Biochemist: How does an antibody grip a surface crowded with charges, where each polar group it covers must give up some water? The target is an XRE family transcriptional regulator from Alphaproteobacteria, possibly just one domain, and the binder is an Fv.

Target: MILRERIAKNLRRLRHATGLSQEELADRADVNRNYVGMLEREEHAATIDMLEKLAAVLEVDPIEFFRKDD

Starting design: VH: EVQLVESGGGLVQPGGSLRLSCAASGFTFSKHFMNWVRQAPGKGLEWVGEIKSKANDYTTHYAESVKGRFTISRDDSKNSLYLQMNSLKTEDTAVYYCARGFSDDSDSEDDDLDKGPWGQGTTVTVSS VL: DIVMTQTPLSLSVTPGQPASISCKSSQSLVDGYGMISLNWVLQKPGQSPQRLIYEVSYRLSGVPDRFSGSGSGTDFTLKISRVEAEDVGVYYCMQQRDGVTFGQGTKLEIK

A model of the two together, with the target as the first chain:
């Protein structure tokens, strides 16, 4: 699935830039602690509302999750 | 290799105090939530409590059975987790394990861990 | 607290035969975003516990595919398609929807 792979890669990149672990990011976003890890492993479908919560913690525009690979 | 090593267990009388330690290695300790879990002799597992990372304000949560008597702390500079147990009761007799967070499904990005580790445990006996 | 009830509490299985363990929660484990905080933990004889499955059905790295988890809402099942000697131990379900609670454990033995 193209979008799951894109979201996974961009989420991992954006999270690494903050230095937050998967569970740290999930907890700060007030989402299930497995959510970030499952998104990065392409094991769960992201909802728009969840991407907004994650983007707020990461301090980025949610469009960044859909950014195409360089 | 991820390792968690508990220590500080022993024999203590009811009403006494004991401090357990857990030494962590092989992963970035400071970025993980940490837990204490105990197992009374011949019984099942019981969660004791959790401490979050610095990024999440070191927030703690406790099972009702230990709330007010036990305190979890950590020292990220020493890769160490602690459990301060006060006002000990005979029902606190158990093997105590430290573990990384149960809600964390990360085979941590720090390395490709093939399992969420638990320590080997340290035994606490509360008896007159 | 959410109570987790396992059945059976003891199971004796001939090698190569299947095994099934049921876990029921006193409240739904489904959150508002479709996540279900149900885990399975194995404690082998003389060893510390280790997690096998998270989010109902996702195996941790190194867990054989003969282990499978399923369930919904309040009813969950762990299945072992072909039991092997190394599978002996006590299996716990564990919820993380509201705090953390374990089931009573199911002891798996080989006949």
């Amino acid at each position: 699935m193209i979008l799951r792979e894109r979201i996974a890669k961009n989420l991992r990149r954006l999270r690494h830039a903050t230095g937050l672990s998967q569970e740290e990011l999930a907890d700060r976003a007030d989402v299930n602690r497995n959510y970030v890890g499952m998104l990065e492993r392409e094991e769960h479908a992201a909802t728009i509302d969840m991407l907004e919560k994650l983007a707020a913690v990461l301090e980025v525009d949610p469009i960044e999750f859909f950014r195409k690979d360089d | 290799e991820v390792q968690l090593v508990e220590s500080g267990g022993g024999l203590v009388q009811p009403g006494g105090s004991l401090r357990l330690s857990c030494a962590a290695s092989g992963f970035t300790f400071s970025k993980h939530f940490m837990n204490w879990v105990r197992q009374a002799p011949g019984k099942g597992l019981e969660w004791v409590g959790e401490i979050k990372s610095k990024a999440n304000d070191y927030t703690t949560h406790y099972a009702e059975s230990v709330k007010g008597r036990f305190t979890i702390s950590r020292d990220d500079s020493k890769n160490s987790l602690y459990l301060q147990m006060n006002s000990l009761k005979t029902e606190d007799t158990a093997v105590y394990y430290c573990a990384r967070g149960f809600s964390d499904d990360s085979d941590s990005e720090d390395d490709d861990l093939d399992k969420g580790p638990w320590g080997q445990g340290t035994t606490v006996t509360v008896s007159s | 607290d959410i109570v987790m009830t396992q059945t059976p509490l003891s199971l004796s299985v001939t090698p190569g035969q299947p095994a099934s363990i049921s876990c029921k929660s006193s409240q739904s484990l489904v959150d508002g975003y479709g996540m279900i905080s149900l885990n399975w933990v194995l404690q082998k004889p003389g060893q510390s516990p280790q997690r096998l499955i998270y989010e109902v059905s996702y195996r941790l790295s190194g867990v054989p595919d003969r282990f499978s988890g399923s369930g919904s809402g309040t009813d969950f099942t762990l299945k072992i398609s072909r039991v092997e000697a190394e599978d002996v131990g006590v299996y716990y379900c564990m919820q993380q929807r509201d705090g953390v609670t374990f089931g009573q454990g199911t002891k798996l033995e080989i006949k």

Structural biologist: The site includes acidic E23, E24 and D27, basic R33 and R41, and a less charged patch around Y35 and M38. Binder residues carry VH or VL, unprefixed residues are the target's, and numbering is sequential along each chain. Every structure and outcome here is a prediction, not a measurement.

Biochemist: VL D31, in CDR-L1, only grazes N32. Should VL D31S be considered a gain-of-binding mutant?

Structural biologist: No, it is predicted to lose binding heavily. No reliable pose emerges, and so faint a contact doesn't explain so large a loss.

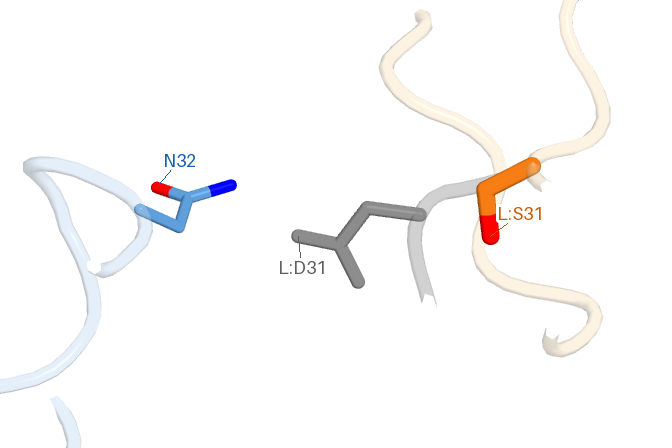
VL D31S is overlaid on the earlier pose near N32, with the old side chain gray, the new one orange and target residues blue. The close-ups each come from a single predicted structure, whose polar contacts are dashed; the description keeps to bonds found in a majority of the models.

Biochemist: VH F33, in CDR-H1, lies against E23, E24 and D27, and its backbone hydrogen-bonds to E23. Can VH F33Y be regarded as beneficial?

Structural biologist: No, it is modelled as strongly detrimental. The added hydroxyl may be hard to accommodate here, but there is no trustworthy pose to check that against.

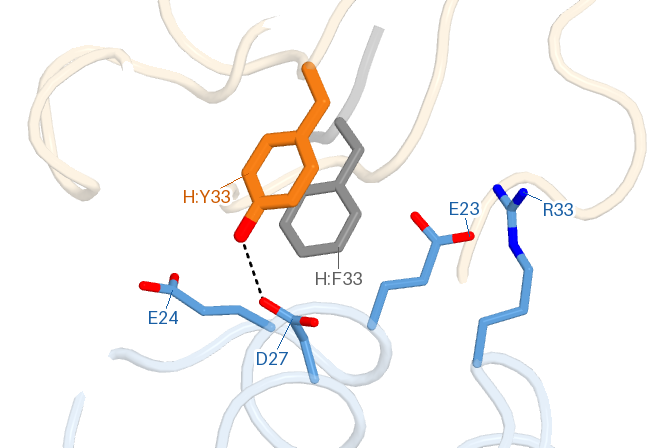
VH F33Y is shown with E23, E24, D27 and R33.

Biochemist: VL Y33, in CDR-L1, rests on M50 and hydrogen-bonds to K53. Is VL Y33K predicted to be an improvement?

Structural biologist: No, a long step backward, with the binder's placement uncertain. Lysine presumably sacrifices the ring's packing while bringing a positive charge toward K53.

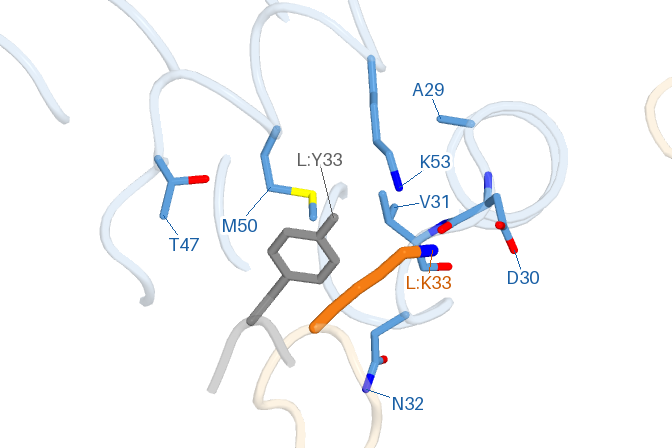
VL Y33K is overlaid on the earlier pose near V31, M50 and K53.

Biochemist: VH N56, in CDR-H2, touches E24 and D27, hydrogen-bonding to D27 and the backbone of E24. Is binding enhanced by VH N56I?

Structural biologist: Yes, predicted binding is enhanced, and this mutant replaces the start as the current lead. Isoleucine gives up those bonds but lies against E24, D27 and R28, while the backbone of VH D104 gains a bond to N34. Charged side chains have hydrocarbon stems, which probably suit a nonpolar partner.

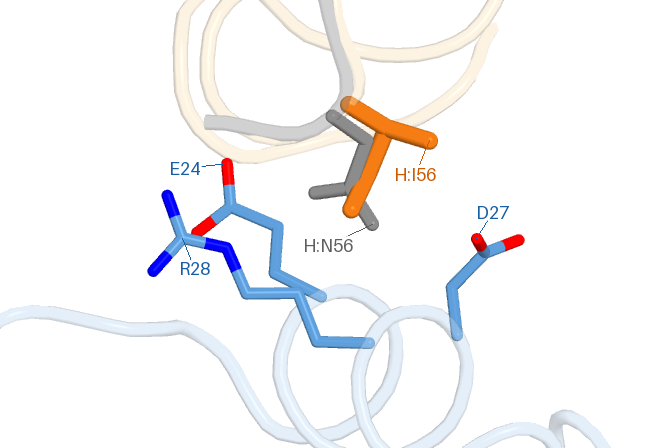
VH N56I is shown with E24, D27 and R28.

Biochemist: With VH I56 against those residues, how well does the Fv bind after VH I56Q?

Structural biologist: Much less well than before, by prediction. Glutamine restores the hydrogen bonds to D27 and the E24 backbone, but loses the packing against E24 and R28. Those bonds may barely repay the cost of shedding water, making nonpolar contact the better bargain.

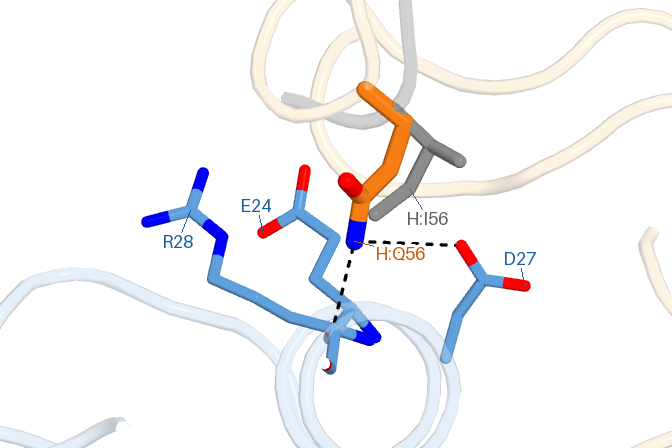
VH I56Q is shown with E24, D27 and R28.

Biochemist: VL M35, in CDR-L1, nestles among N32, N34, Y35, M38 and H44. Good or bad for binding: VL M35D?

Structural biologist: Very bad in the prediction, which settles on no dependable pose. A short, charged aspartate probably cannot fill the space that flexible methionine occupies, and it is costly to bury.

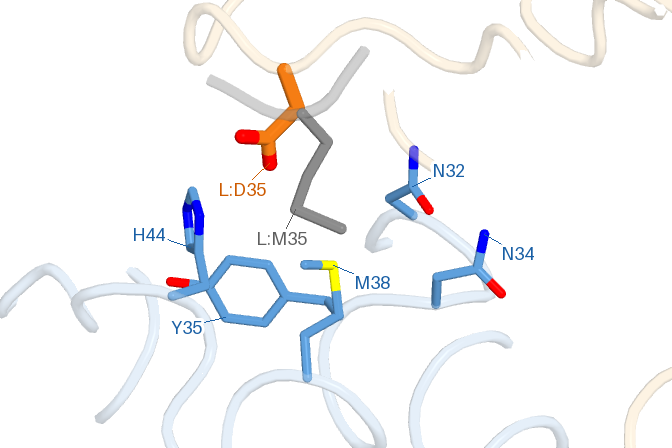
VL M35D is overlaid on the earlier pose among N32, N34, Y35, M38 and H44.

Biochemist: Back to VL D31 and its glancing contact with N32. Does VL D31T gain binding?

Structural biologist: No, computed binding falls sharply, again without a convincing pose. Since neither serine nor threonine substitutes, the carboxylate may help shape the loop, though the contacts don't establish that.

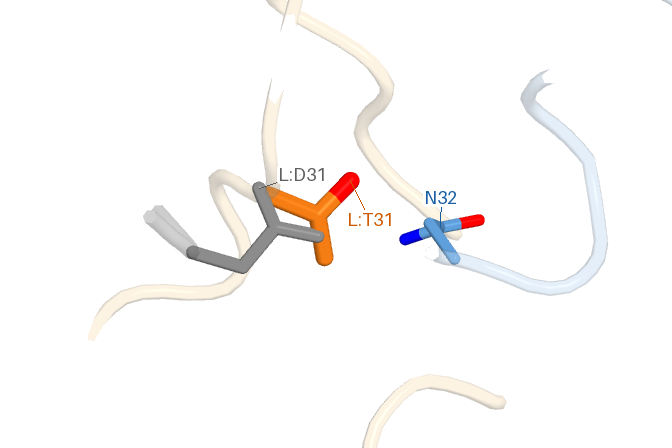
VL D31T is overlaid on the earlier pose near N32.

Biochemist: In the current lead, VH F33 still covers E23, E24 and D27, with its backbone bond to E23. Is VH F33Y beneficial alongside VH I56?

Structural biologist: No, it is predicted to be inconsequential, so phenylalanine stays. Tyrosine keeps the packing and adds a hydrogen bond to D27, perhaps offset by VH K31 losing its backbone bond to S21. The same change fares far worse in the starting design, so tolerance seems to depend on the background.

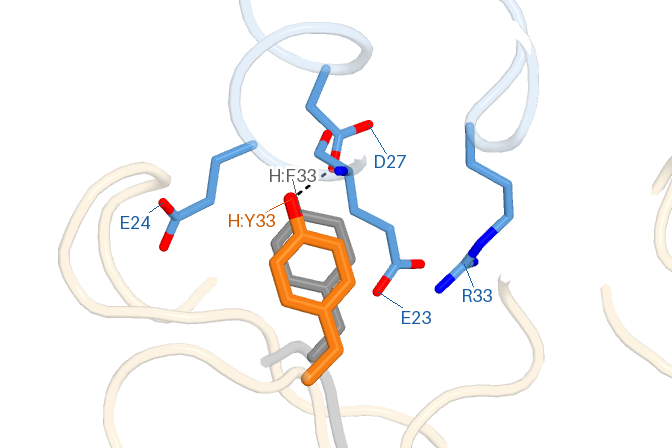
VH F33Y is shown beside E23, E24, D27 and R33.

Biochemist: VH S103, in CDR-H3, hydrogen-bonds to E23 and leans on R33. Is VH S103G an improvement on the current lead?

Structural biologist: Yes, a predicted improvement, and it is carried forward. Glycine bonds to E23 through its backbone, while VH F33 loses its own bond to E23. Removing the side chain may let the loop's main chain approach that carboxylate more comfortably.

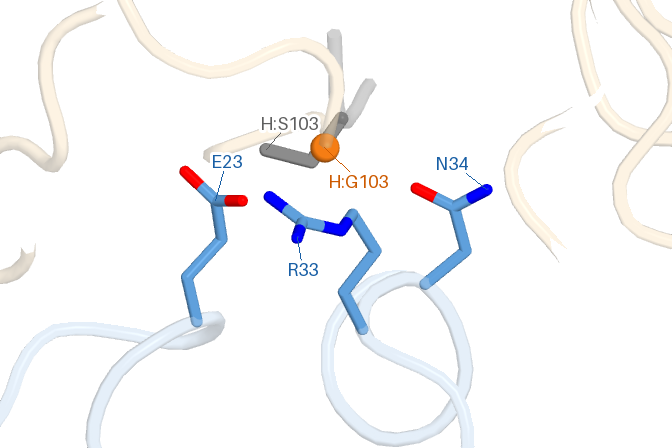
VH S103G is shown with E23, R33 and N34.

Biochemist: Further along that loop, VH D105 sits against Q22. Does VH D105E enhance binding?

Structural biologist: No, modelled binding is essentially unaltered, and aspartate stays. Glutamate only brushes Q22, while VH D104 picks up contact with N34. The packing against Q22 probably contributes little.

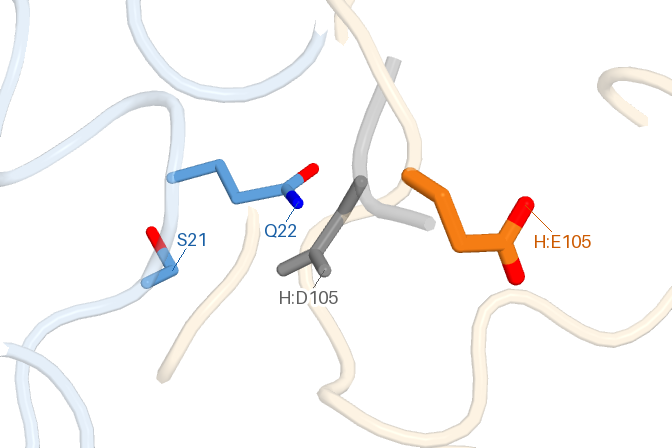
VH D105E is shown with S21 and Q22.

Biochemist: VH D104, in CDR-H3, bonds to N34 through its backbone, and VL Y33 now just rests on M50. After VH D104V + VL Y33H, how well does the Fv bind?

Structural biologist: Better than before, by prediction, so both changes join the current lead. The valine backbone bonds to N34 and R41, histidine touches V31 and M50, and VH S106 gains a hydrogen bond to R41. Removing an acid near the target's carboxylates may help, as may the smaller ring's fit, but neither change can be credited alone.

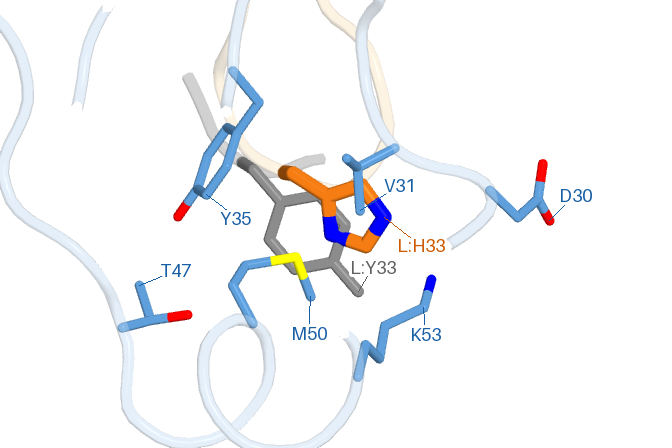
VL Y33H is shown with D30, V31, Y35, T47, M50 and K53.

Biochemist: VH G103 meets E23 through a backbone bond. Good or bad for binding: VH G103A?

Structural biologist: Neither, the prediction says, so glycine stays. Alanine fits against E23 and R33, and the backbone bonds from VH K31 to S21 and VH F33 to E23 return. Glycine's advantage over serine may therefore owe more to losing the hydroxyl than to flexibility.

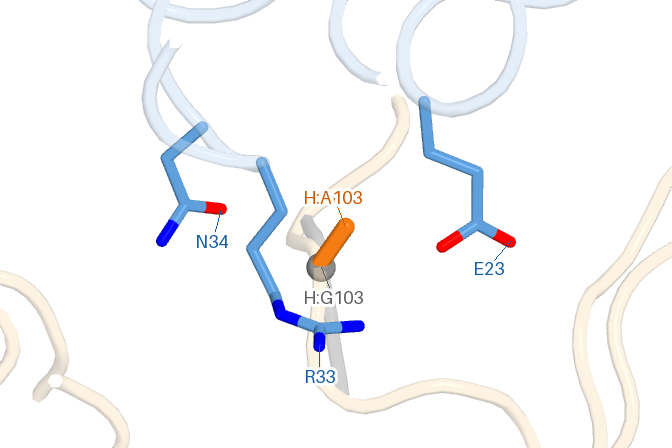
VH G103A is shown with E23, R33 and N34.

Biochemist: VH V104 holds N34 and R41 with its main chain. Should VH V104A count as a gain-of-binding mutant?

Structural biologist: No, the computed effect is neutral, and valine is retained. Alanine makes the same backbone bonds, although VL E55 loses contact with N34. Valine's branching seems dispensable because the main chain does the work.

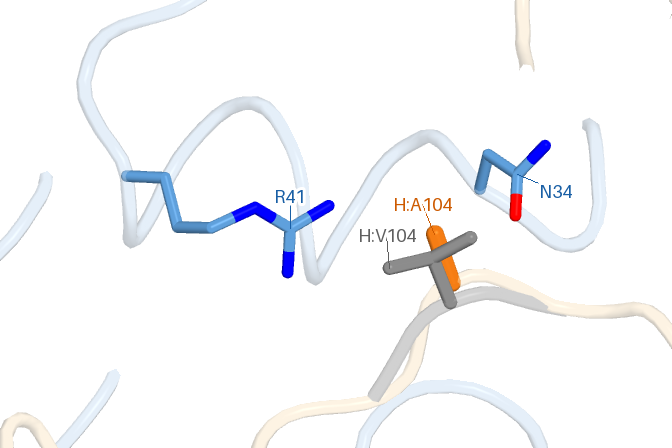
VH V104A is shown with N34 and R41.

Biochemist: The ring of VH F33 still spans E23, E24 and D27. Can VH F33D be regarded as beneficial?

Structural biologist: No, it is expected to be severely detrimental. Aspartate forms a salt bridge with R33 but sits close to the negative charges of E23 and D27. Repulsion and the lost ring packing likely outweigh that bridge.

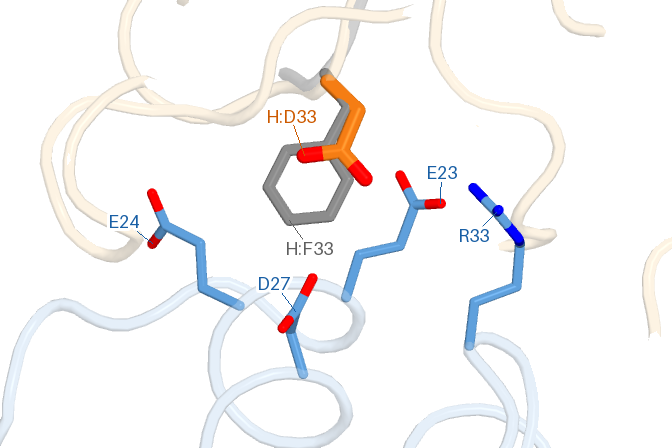
VH F33D is shown with E23, E24, D27 and R33.

Biochemist: VH D105 remains against Q22. Is VH D105H predicted to improve on the current lead?

Structural biologist: No, they are roughly equal, and the change is not kept. Histidine touches and hydrogen-bonds to E23, but VH V104 and VH S106 lose their bonds to R41, and VL E55 its bond to N34. The gains and losses plausibly cancel.

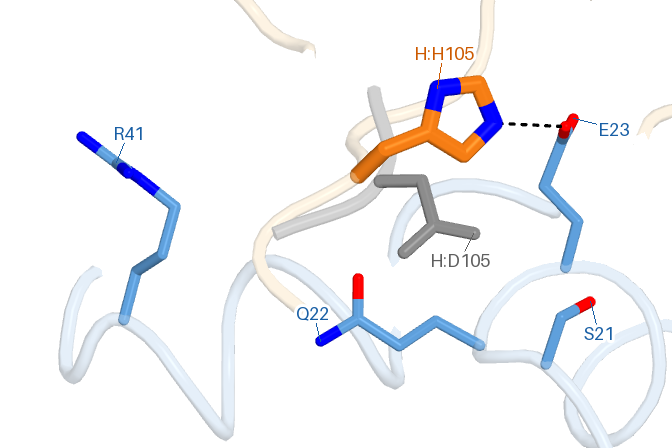
VH D105H is shown with S21, Q22, E23 and R41.

Biochemist: Which design ranks best overall?

Structural biologist: The one carrying VH N56I + VH S103G + VH D104V + VL Y33H. Its predicted binding is far better than the start's, and its interface is modelled with confidence.

Final design: VH: EVQLVESGGGLVQPGGSLRLSCAASGFTFSKHFMNWVRQAPGKGLEWVGEIKSKAIDYTTHYAESVKGRFTISRDDSKNSLYLQMNSLKTEDTAVYYCARGFGVDSDSEDDDLDKGPWGQGTTVTVSS VL: DIVMTQTPLSLSVTPGQPASISCKSSQSLVDGHGMISLNWVLQKPGQSPQRLIYEVSYRLSGVPDRFSGSGSGTDFTLKISRVEAEDVGVYYCMQQRDGVTFGQGTKLEIK

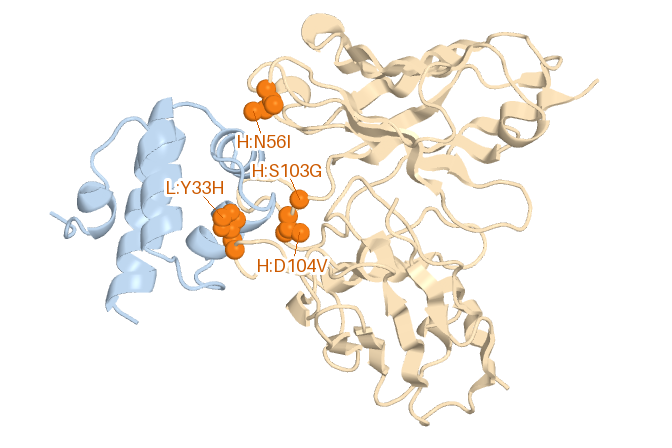
The whole final complex is shown with the target pale blue, the binder pale orange and side chains that differ from the start as orange spheres.

Biochemist: So what does this target want from a binder?

Structural biologist: The predictions favor nonpolar packing along the acidic helix bearing E23, E24 and D27, with phenylalanine at VH 33 and isoleucine at VH 56. In CDR-L1 they favor methionine at VL 35 against the Y35 and M38 patch, a ring at VL 33 against M50, and aspartate at VL 31, which hydrogen-bonds to N32 in the final model. CDR-H3 works largely through its backbone, favoring glycine or alanine at VH 103 and accepting valine or alanine at VH 104, while VH 105 tolerates either acid or histidine.

Around these, VH E50, VH K52 and VH D107 form salt bridges with R33, D27 and R15 respectively, and VL Y54 and VL Y58 cover M38, though no mutant tests them.

The predictions argue against aspartate at VH 33 or VL 35, lysine at VL 33, amides at VH 56, and serine or threonine at VL 31. Even on this charged surface, they favor keeping good packing over trading it for a hydrogen bond or salt bridge.